Reshaping an antibody against a lysine-rich target surface

The target is the plasmid pRiA4b ORF-3 family protein from Clostridium estertheticum, possibly just one domain of it. The patch covered by the antibody is built from strands and the loops joining them. It is mostly basic, with lysines and arginines spread across it, but tryptophans offer broad greasy faces and a few acidic residues sit among the positive charges. A binder here has to answer charge with opposite charge, place flat side chains against the tryptophans, and keep its own acids away from the target's.

All structures and binding outcomes here are computed from models of the complex; none has been measured.

Target sequence: MRFALLCCKVSLRKGTWSKIQLSAHETLHDLHILIQQAFEFDDDHMYPLFMDGKPWSKNEFKCPIDYEGPCSDEVEIGELDLSEKQNSLYIFDYGDRWQFNIEVFEMKNEGND
Starting antibody, heavy then light variable domain: VH: EVQLVESGGGLVQPGGSLRLSCAASGFTFSNGEMHWVRQAPGKGLEWLGEIDSYNGLTDYADSVKGRFTISADTSKNTAYLQMNSLRAEDTAVYYCARDDEQNPVRGFHYWGQGTLVTVSS VL: DIQMTQSPSSLSASVGDRVTITCRASQDILYDLAWYQQKPGKAPKLLIYSGDTLESGVPSRFSGSGSGTDFTLTISSLQPEDFATYYCQQEDSLPLTFGQGTKVEIK

Computed backbone of the complex, before any changes:
């Protein structure tokens, strides 16, 4: 059964986090935008996402202007094989390396689809 | 294998200063947070503050803000706790602690053995 | 600051007993709670994080439950090595705070 909504706990550090909710039809790039907004960043640098939660692993999705691999705007959240308590890693700015842990804490079927 | 080793504890007079070190090995130092936690004799645990090992950003408990400074030297895989204006109530065992690289921001998976600081005349 | 209140402050139990320790947060902390075991002269040891997730290498007789403000650590069958002091800790908001501890002693 497909989920309709994904609820994540996105943490920069212990005690510094935000709840982020997005639909299964939104992309990993939409997740990036929501993180930027929640933590008041200016979206002025490149970023990878590592769906296995391991920094600099080969299992990564890159910002849309990076032509070297799978891009974050080409994959919807619902196409990922996500499970509750799964960790992913979002790194913003290759130089400053703002590291965000993304933890799936709930996947809802709220009558959509 | 992850290890954390505190050092630098000892006897110091009130109003004095002391610097503690937390030497780390067995992991990528820059991929996490280092925290300081203390425990007064016969008492519970008190979180003191944290440092992001890569970018150097810090946060402190109000009880030590302005007197204690956390820093890190990534070339030495070492975090530091600079303690100034020490008071008798700062007498405690001081621990460094951190999360696991595979479970960031969730629990303190690794602790050092602790180093004793005694503030007494 | 979020206050963490453990109950009881101490208890006496026998090997084989079921032991339950509770921890109450002064405000909603979602599931951002960890449990630690500490033996005299030793550093704390992580048992459970995220309210109910057992740390690697921790025996399955330990379990955690709860969310929001009320959390429970359970030892299903107490063993001789389990006599220690137990602390809960919230990781929801800075400053990170610990409960006052619960000492589990031999009856």

The prefixes H: and L: mark the antibody's heavy and light chains, numbered sequentially along each; residues without a prefix belong to the target. In the starting model, H:Glu50 and H:Asp59 form salt bridges with Arg13, L:Glu91 with Lys14, L:Asp32 with Lys9, and L:Asp52 with Lys85. H:Arg106 does the reverse, pairing with the acidic Glu103. H:Leu57 lies against Trp98. Each variant below is built from the best design so far and replaces it only if predicted to bind better.

1. The first variant carries one mutation, L:L30I, in the first light-chain loop. L:Leu30 has no steady contact with the target. The variant is predicted to bind about as well as the starting design, which stays the best design so far. L:Ile30 now rests against Trp17, and H:Arg106 gains a hydrogen bond to the backbone of Lys85. Exchanging one greasy side chain for another of similar size is a mild change, which probably explains the small effect.

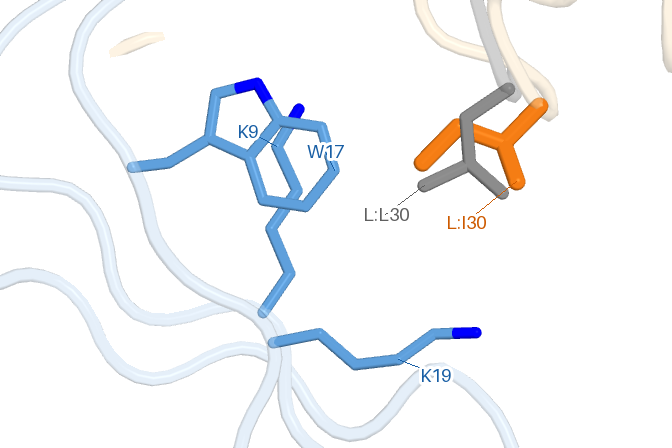
Close-up of L:L30I with Lys9, Trp17 and Lys19; the old side chain is gray, the new one orange and the target's residues blue. In every panel, a dashed line is a polar contact in that particular model; the text follows the consensus of the predictions, so the two can differ.

2. Next come H:V105G/H:R106G/L:D32E/L:L94F. H:Val105 packs against Ser11, Arg13 and Asn101; H:Arg106 bridges to Glu103 and hydrogen-bonds Asn87; L:Asp32 pairs with Lys9; L:Leu94 covers Gly15. The variant is predicted to bind far worse, and it is set aside. The model finds no reliable placement for it, so its new contacts can't be read. Two glycines strip away a greasy and a charged side chain, a likely part of the loss, though the four mutations can't be separated.

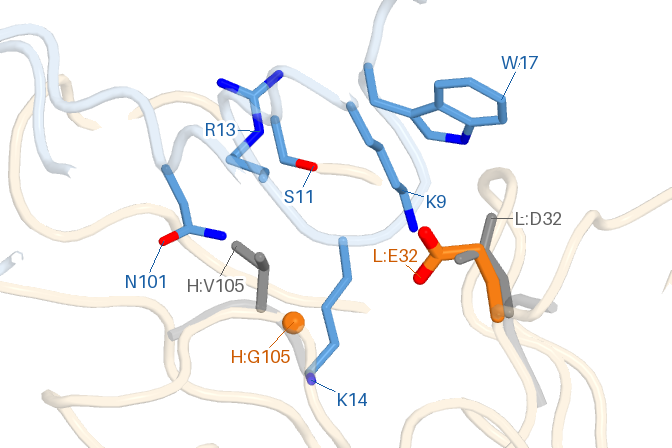
Close-up of H:V105G and L:D32E, the variant laid onto the earlier design's pose, with Lys9, Ser11, Arg13, Lys14, Trp17 and Asn101.

3. This variant combines H:E33Q/H:L57E/H:G107D/L:L94F. H:Glu33 packs on Arg13 and hydrogen-bonds the backbone of Lys14, H:Leu57 lies on Trp98, H:Gly107 reaches Lys14 through its own backbone, and L:Leu94 sits on Gly15. Predicted binding falls sharply, so the best design so far is unchanged. Again no trustworthy pose emerges. H:E33Q removes a negative charge beside two basic residues, which may contribute, but the blame can't be assigned to any one mutation.

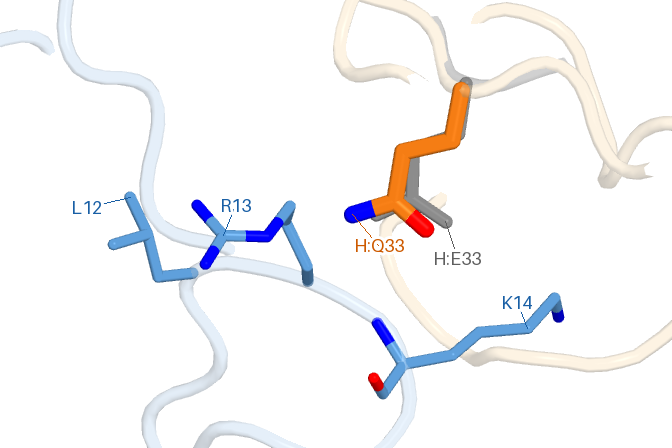
Close-up of H:E33Q, the variant laid onto the earlier design's pose, with Leu12, Arg13 and Lys14.

4. Three residues that all pack on Lys14 change together in H:H35K/H:F108S/L:L96W: a histidine and a phenylalanine from the heavy chain and a leucine from the light chain. The result is predicted to bind far worse and isn't kept. The modelled complex is too uncertain to show what replaces the lost packing. The likeliest problem is H:H35K, which would set a lysine against the target's own lysine, like charge facing like, although the other two mutations may share the fault.

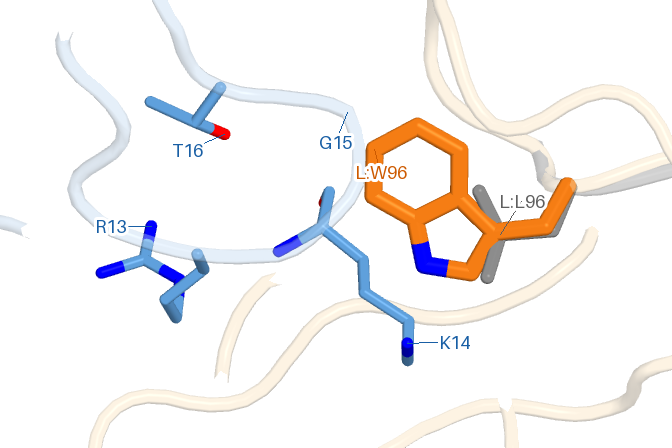
Close-up of L:L96W, the variant laid onto the earlier design's pose, with Arg13, Lys14, Gly15 and Thr16.

5. The set H:F108M/L:L30Y/L:D92N comes next. H:Phe108 packs on Lys14, L:Leu30 makes no steady contact, and L:Asp92 packs on Trp17 while its backbone hydrogen-bonds that same residue. Predicted binding is essentially level, so the starting design remains the best so far. H:Met108 loses its hold on Lys14, L:Tyr30 only grazes Lys19, and L:Asn92 keeps the backbone bond but not the packing. H:Glu33 now forms a salt bridge with Lys14, which may offset the losses.

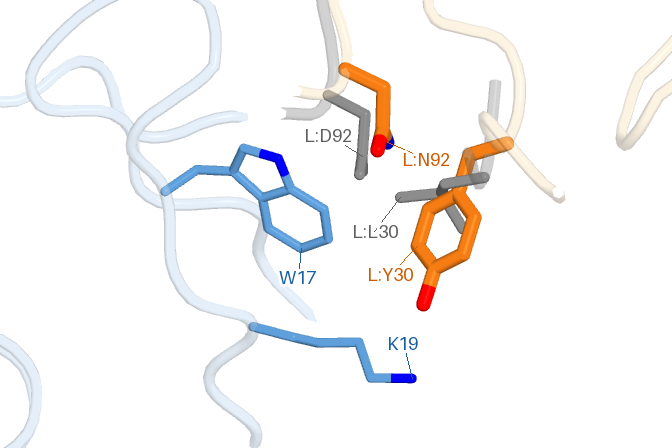
Close-up of L:L30Y and L:D92N with Trp17 and Lys19.

6. Here the mutations are H:N55Y/L:Y31W/L:E91R/L:L94Y. H:Asn55 makes only slight contact with Trp98. L:Tyr31 packs on Glu103 and Phe105 and hydrogen-bonds Glu103, L:Glu91 forms a salt bridge with Lys14 and a backbone bond to Gly15, and L:Leu94 packs on Gly15. The variant is predicted to bind far worse and is dropped, with no dependable pose to inspect. L:E91R turns an attraction to Lys14 into a likely repulsion, but the other three mutations remain possible culprits.

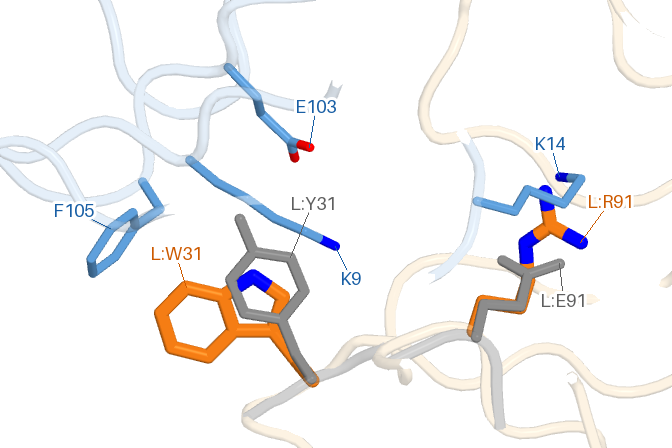
Close-up of L:Y31W and L:E91R, the variant laid onto the earlier design's pose, with Lys9, Lys14, Glu103 and Phe105.

7. A single mutation, L:T53D, changes the second light-chain loop, where L:Thr53 lightly touches Lys85. This variant is predicted to bind better and becomes the best design so far. L:Asp53 forms a salt bridge with Lys85. Elsewhere, H:Asn31 hydrogen-bonds the backbone of Asp96 and L:Leu30 settles on Lys9, while L:Tyr31 trades its bond to Glu103 for one to Glu84 and H:Glu50 lets go of Arg13. Because this mutation stands alone, the gain is its own, and the added opposite charge is the probable reason.

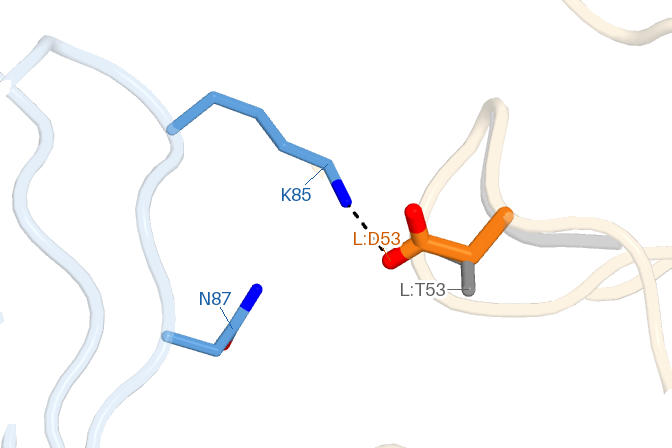
Close-up of L:T53D, the old binder laid onto the new pose, with Lys85 and Asn87.

8. From that design, three heavy-chain positions change: H:N55Y/H:D99G/H:Q102G. H:Asn55 lightly touches Arg13, H:Asp99 holds Lys14 in a salt bridge, and H:Gln102 brushes Gln99. The variant is predicted to bind worse, and the L:T53D design is retained. H:Tyr55 does pack on Trp98, but H:Tyr54 gives up its own packing there, H:Gly99 has no steady contact, and H:Gly102 only brushes Gly53. Losing the acid opposite Lys14 is a plausible cost, though not one isolated here.

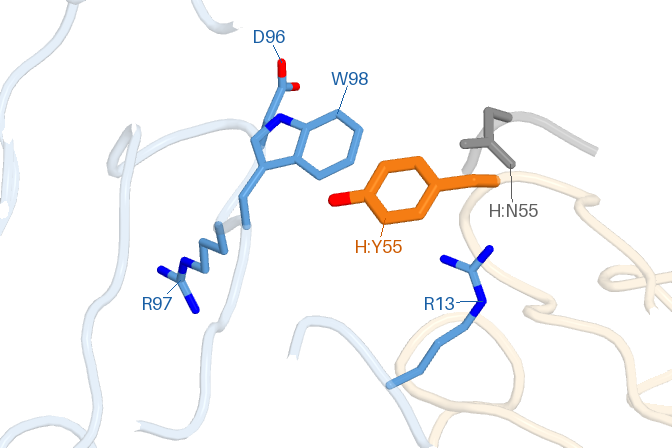
Close-up of H:N55Y with Arg13, Asp96, Arg97 and Trp98.

9. This variant joins H:N103Y/L:L30I/L:E91D. H:Asn103 lightly touches Gly53 and Asn101, L:Leu30 packs on Lys9 and Phe105, and L:Glu91 pairs with and packs on Lys14. It is predicted to bind worse, so nothing is carried forward. L:Asp91 keeps both contacts with Lys14, L:Ile30 moves onto Lys19 while holding Phe105, and H:Tyr103 still only skims Asn101. H:Glu50 regains Arg13, but H:Asp52 loses its salt bridge there. The contacts don't clearly explain the drop.

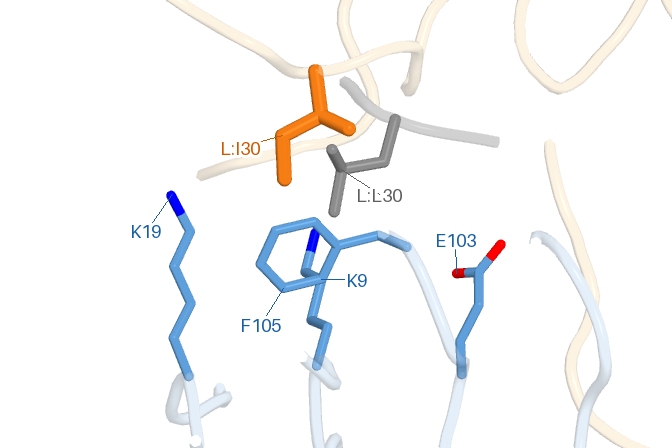
Close-up of L:L30I with Lys9, Lys19, Glu103 and Phe105.

10. Four mutations arrive together: H:N55Y/H:N103Y/L:L30I/L:D32Y. The two asparagines touch the target only lightly, and L:Leu30 packs on Lys9 and Phe105. L:Asp32 pairs with Lys9 but also sits near Glu103, an acid like itself. The variant is predicted to bind better and takes over as the best design so far. The antibody shifts its pose. H:Tyr55 packs on Leu12 and Trp98 and hydrogen-bonds the backbone of Gln99, H:Tyr103 packs on Asn101, and L:Ile30 packs on Lys19 and Phe105. L:Tyr32 packs on Lys9 and Glu103 and hydrogen-bonds the latter. Replacing a repelled acid with a neutral aromatic probably helps, but the credit belongs to the group.

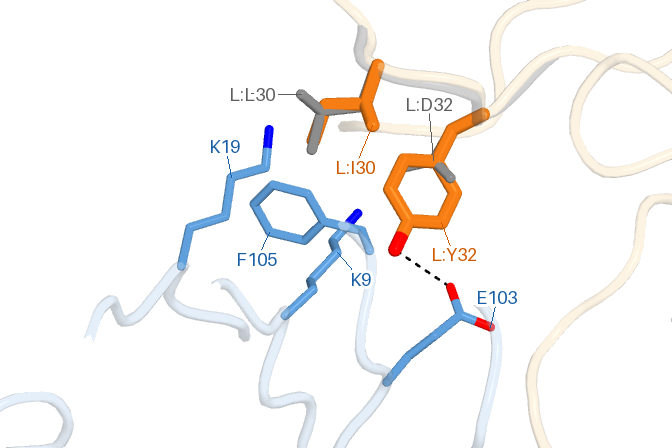
Close-up of L:D32Y and L:L30I, the old binder laid onto the new pose, with Lys9, Lys19, Glu103 and Phe105.

11. Two of those positions return to their earlier residues in H:Y55N/L:Y32D/L:S93I/L:L96I. The tyrosines hold the contacts just described, L:Ser93 packs on Trp17, and L:Leu96 packs on Lys14. Predicted binding is far worse, and all four mutations are discarded. H:Asn55 has no steady contact, L:Asp32 is back beside both Lys9 and Glu103, and L:Ile93 and L:Ile96 hold their partners only weakly. L:Asp92 also loses its salt bridge with Lys19. Lost aromatic packing and renewed acid-acid repulsion are likely contributors, without a way to rank them.

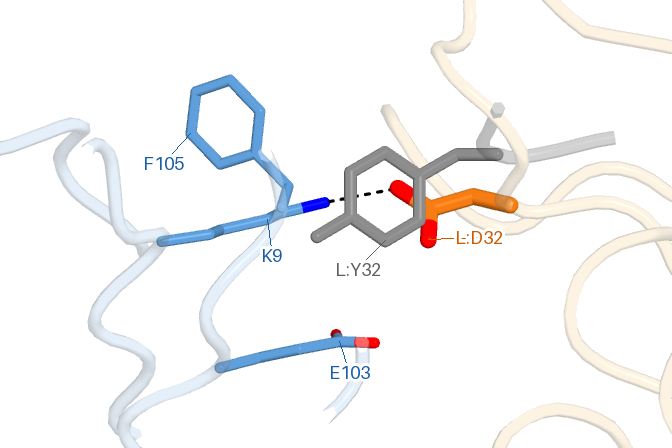
Close-up of L:Y32D with Lys9, Glu103 and Phe105.

12. L:I30W is tested alone. L:Ile30 packs on Lys19 and Phe105. The variant is predicted to bind far worse, so L:Ile30 stays. No confident placement is found for the new side chain. With only one mutation, the loss is clearly tied to this position; tryptophan's extra bulk is the likely reason.

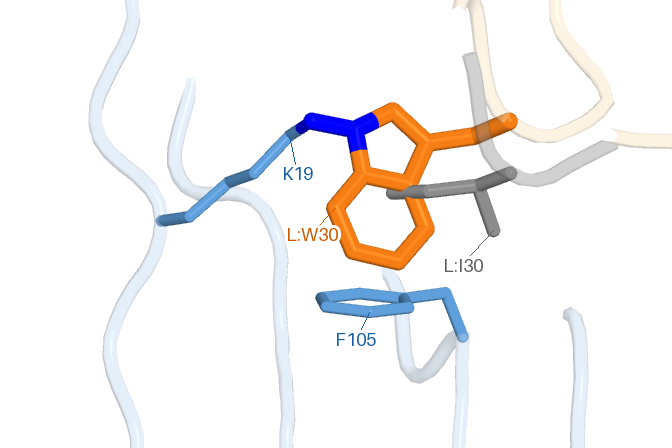
Close-up of L:I30W with Lys19 and Phe105.

13. Next is H:Y103V/L:Y32E/L:D53Q. H:Tyr103 packs on Asn101, L:Tyr32 packs on Lys9 and Glu103 and hydrogen-bonds Glu103, and L:Asp53 pairs with Lys85. This variant is predicted to bind far worse and is rejected, its modelled pose being unreliable. L:Y32E would put an acid near Glu103 again, and L:D53Q gives up a charge that suits Lys85. Either may matter, but they were not tested apart.

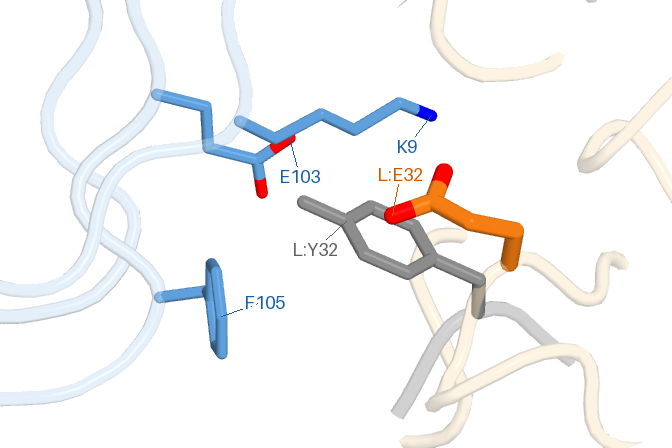
Close-up of L:Y32E with Lys9, Glu103 and Phe105.

14. This variant carries H:T58I/L:E91D/L:S93E. H:Thr58 lightly touches Arg13, L:Glu91 now only skims Lys9, and L:Ser93 packs on Trp17. It is predicted to bind better and becomes the best design so far. L:Asp91 forms a salt bridge with Lys14, L:Glu93 keeps the packing on Trp17, and H:Ile58 has no steady contact. The recovered charge pair is a reasonable explanation, but the three mutations share the credit.

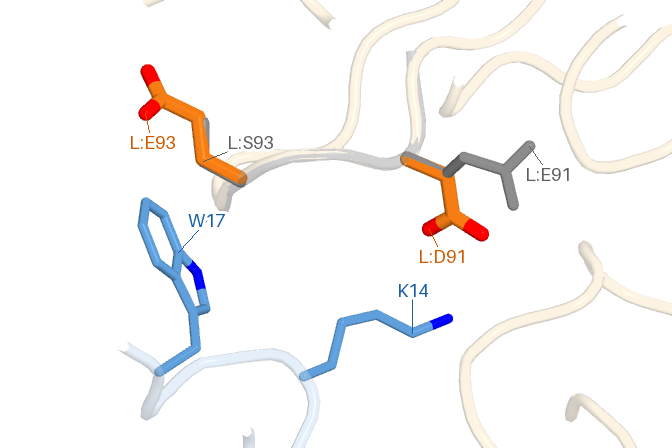
Close-up of L:E91D and L:S93E with Lys14 and Trp17.

The last variant is the overall best, and it is predicted to bind far better than the starting design. It carries H:N55Y, H:T58I, H:N103Y, L:L30I, L:D32Y, L:T53D, L:E91D and L:S93E.

Final antibody, heavy then light variable domain: VH: EVQLVESGGGLVQPGGSLRLSCAASGFTFSNGEMHWVRQAPGKGLEWLGEIDSYYGLIDYADSVKGRFTISADTSKNTAYLQMNSLRAEDTAVYYCARDDEQYPVRGFHYWGQGTLVTVSS VL: DIQMTQSPSSLSASVGDRVTITCRASQDIIYYLAWYQQKPGKAPKLLIYSGDDLESGVPSRFSGSGSGTDFTLTISSLQPEDFATYYCQQDDELPLTFGQGTKVEIK

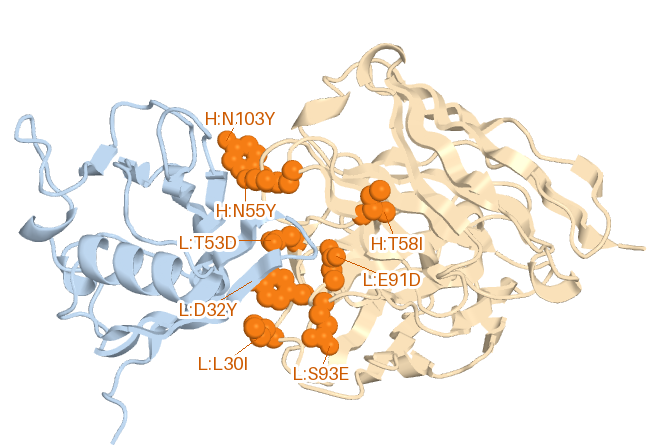
The whole final complex, with the target pale blue, the binder pale orange and the side chains that differ from the start shown as orange spheres.

What this target wants from a binder is, first, acids placed opposite its basic residues. In the final model H:Glu50 and H:Asp59 hold Arg13, H:Asp99 and L:Asp91 hold Lys14, L:Asp52 and L:Asp53 hold Lys85, and L:Asp92 reaches Lys9 and Lys19. The evidence is firmest at L:53, where aspartate alone improves predicted binding. At L:91 the predictions favor an acid over arginine, but aspartate appears in both a weaker and a stronger group, so its benefit depends on its surroundings.

Second, aromatics belong at selected places. Tyrosine at H:55 suits Trp98 and Leu12, and tyrosine at L:32 suits the spot between Lys9 and Glu103, where an acid risks repulsion. Both gains came in a group, and H:N55Y also appears in weaker variants, so neither tyrosine is a guaranteed improvement. L:Tyr31, beside Glu103 and Phe105, looks worth keeping.

Third, size matters. L:30 accepts isoleucine, but tryptophan there is strongly disfavored. The predictions also favor keeping L:Leu94 and L:Leu96, since every group that changed either one fared far worse, though other mutations were always present.

What to avoid, then, is positive charge facing Lys14, acid crowding Glu103, and glycine where a side chain does work. These are patterns in predictions, and only experiments can show whether any of these antibodies binds.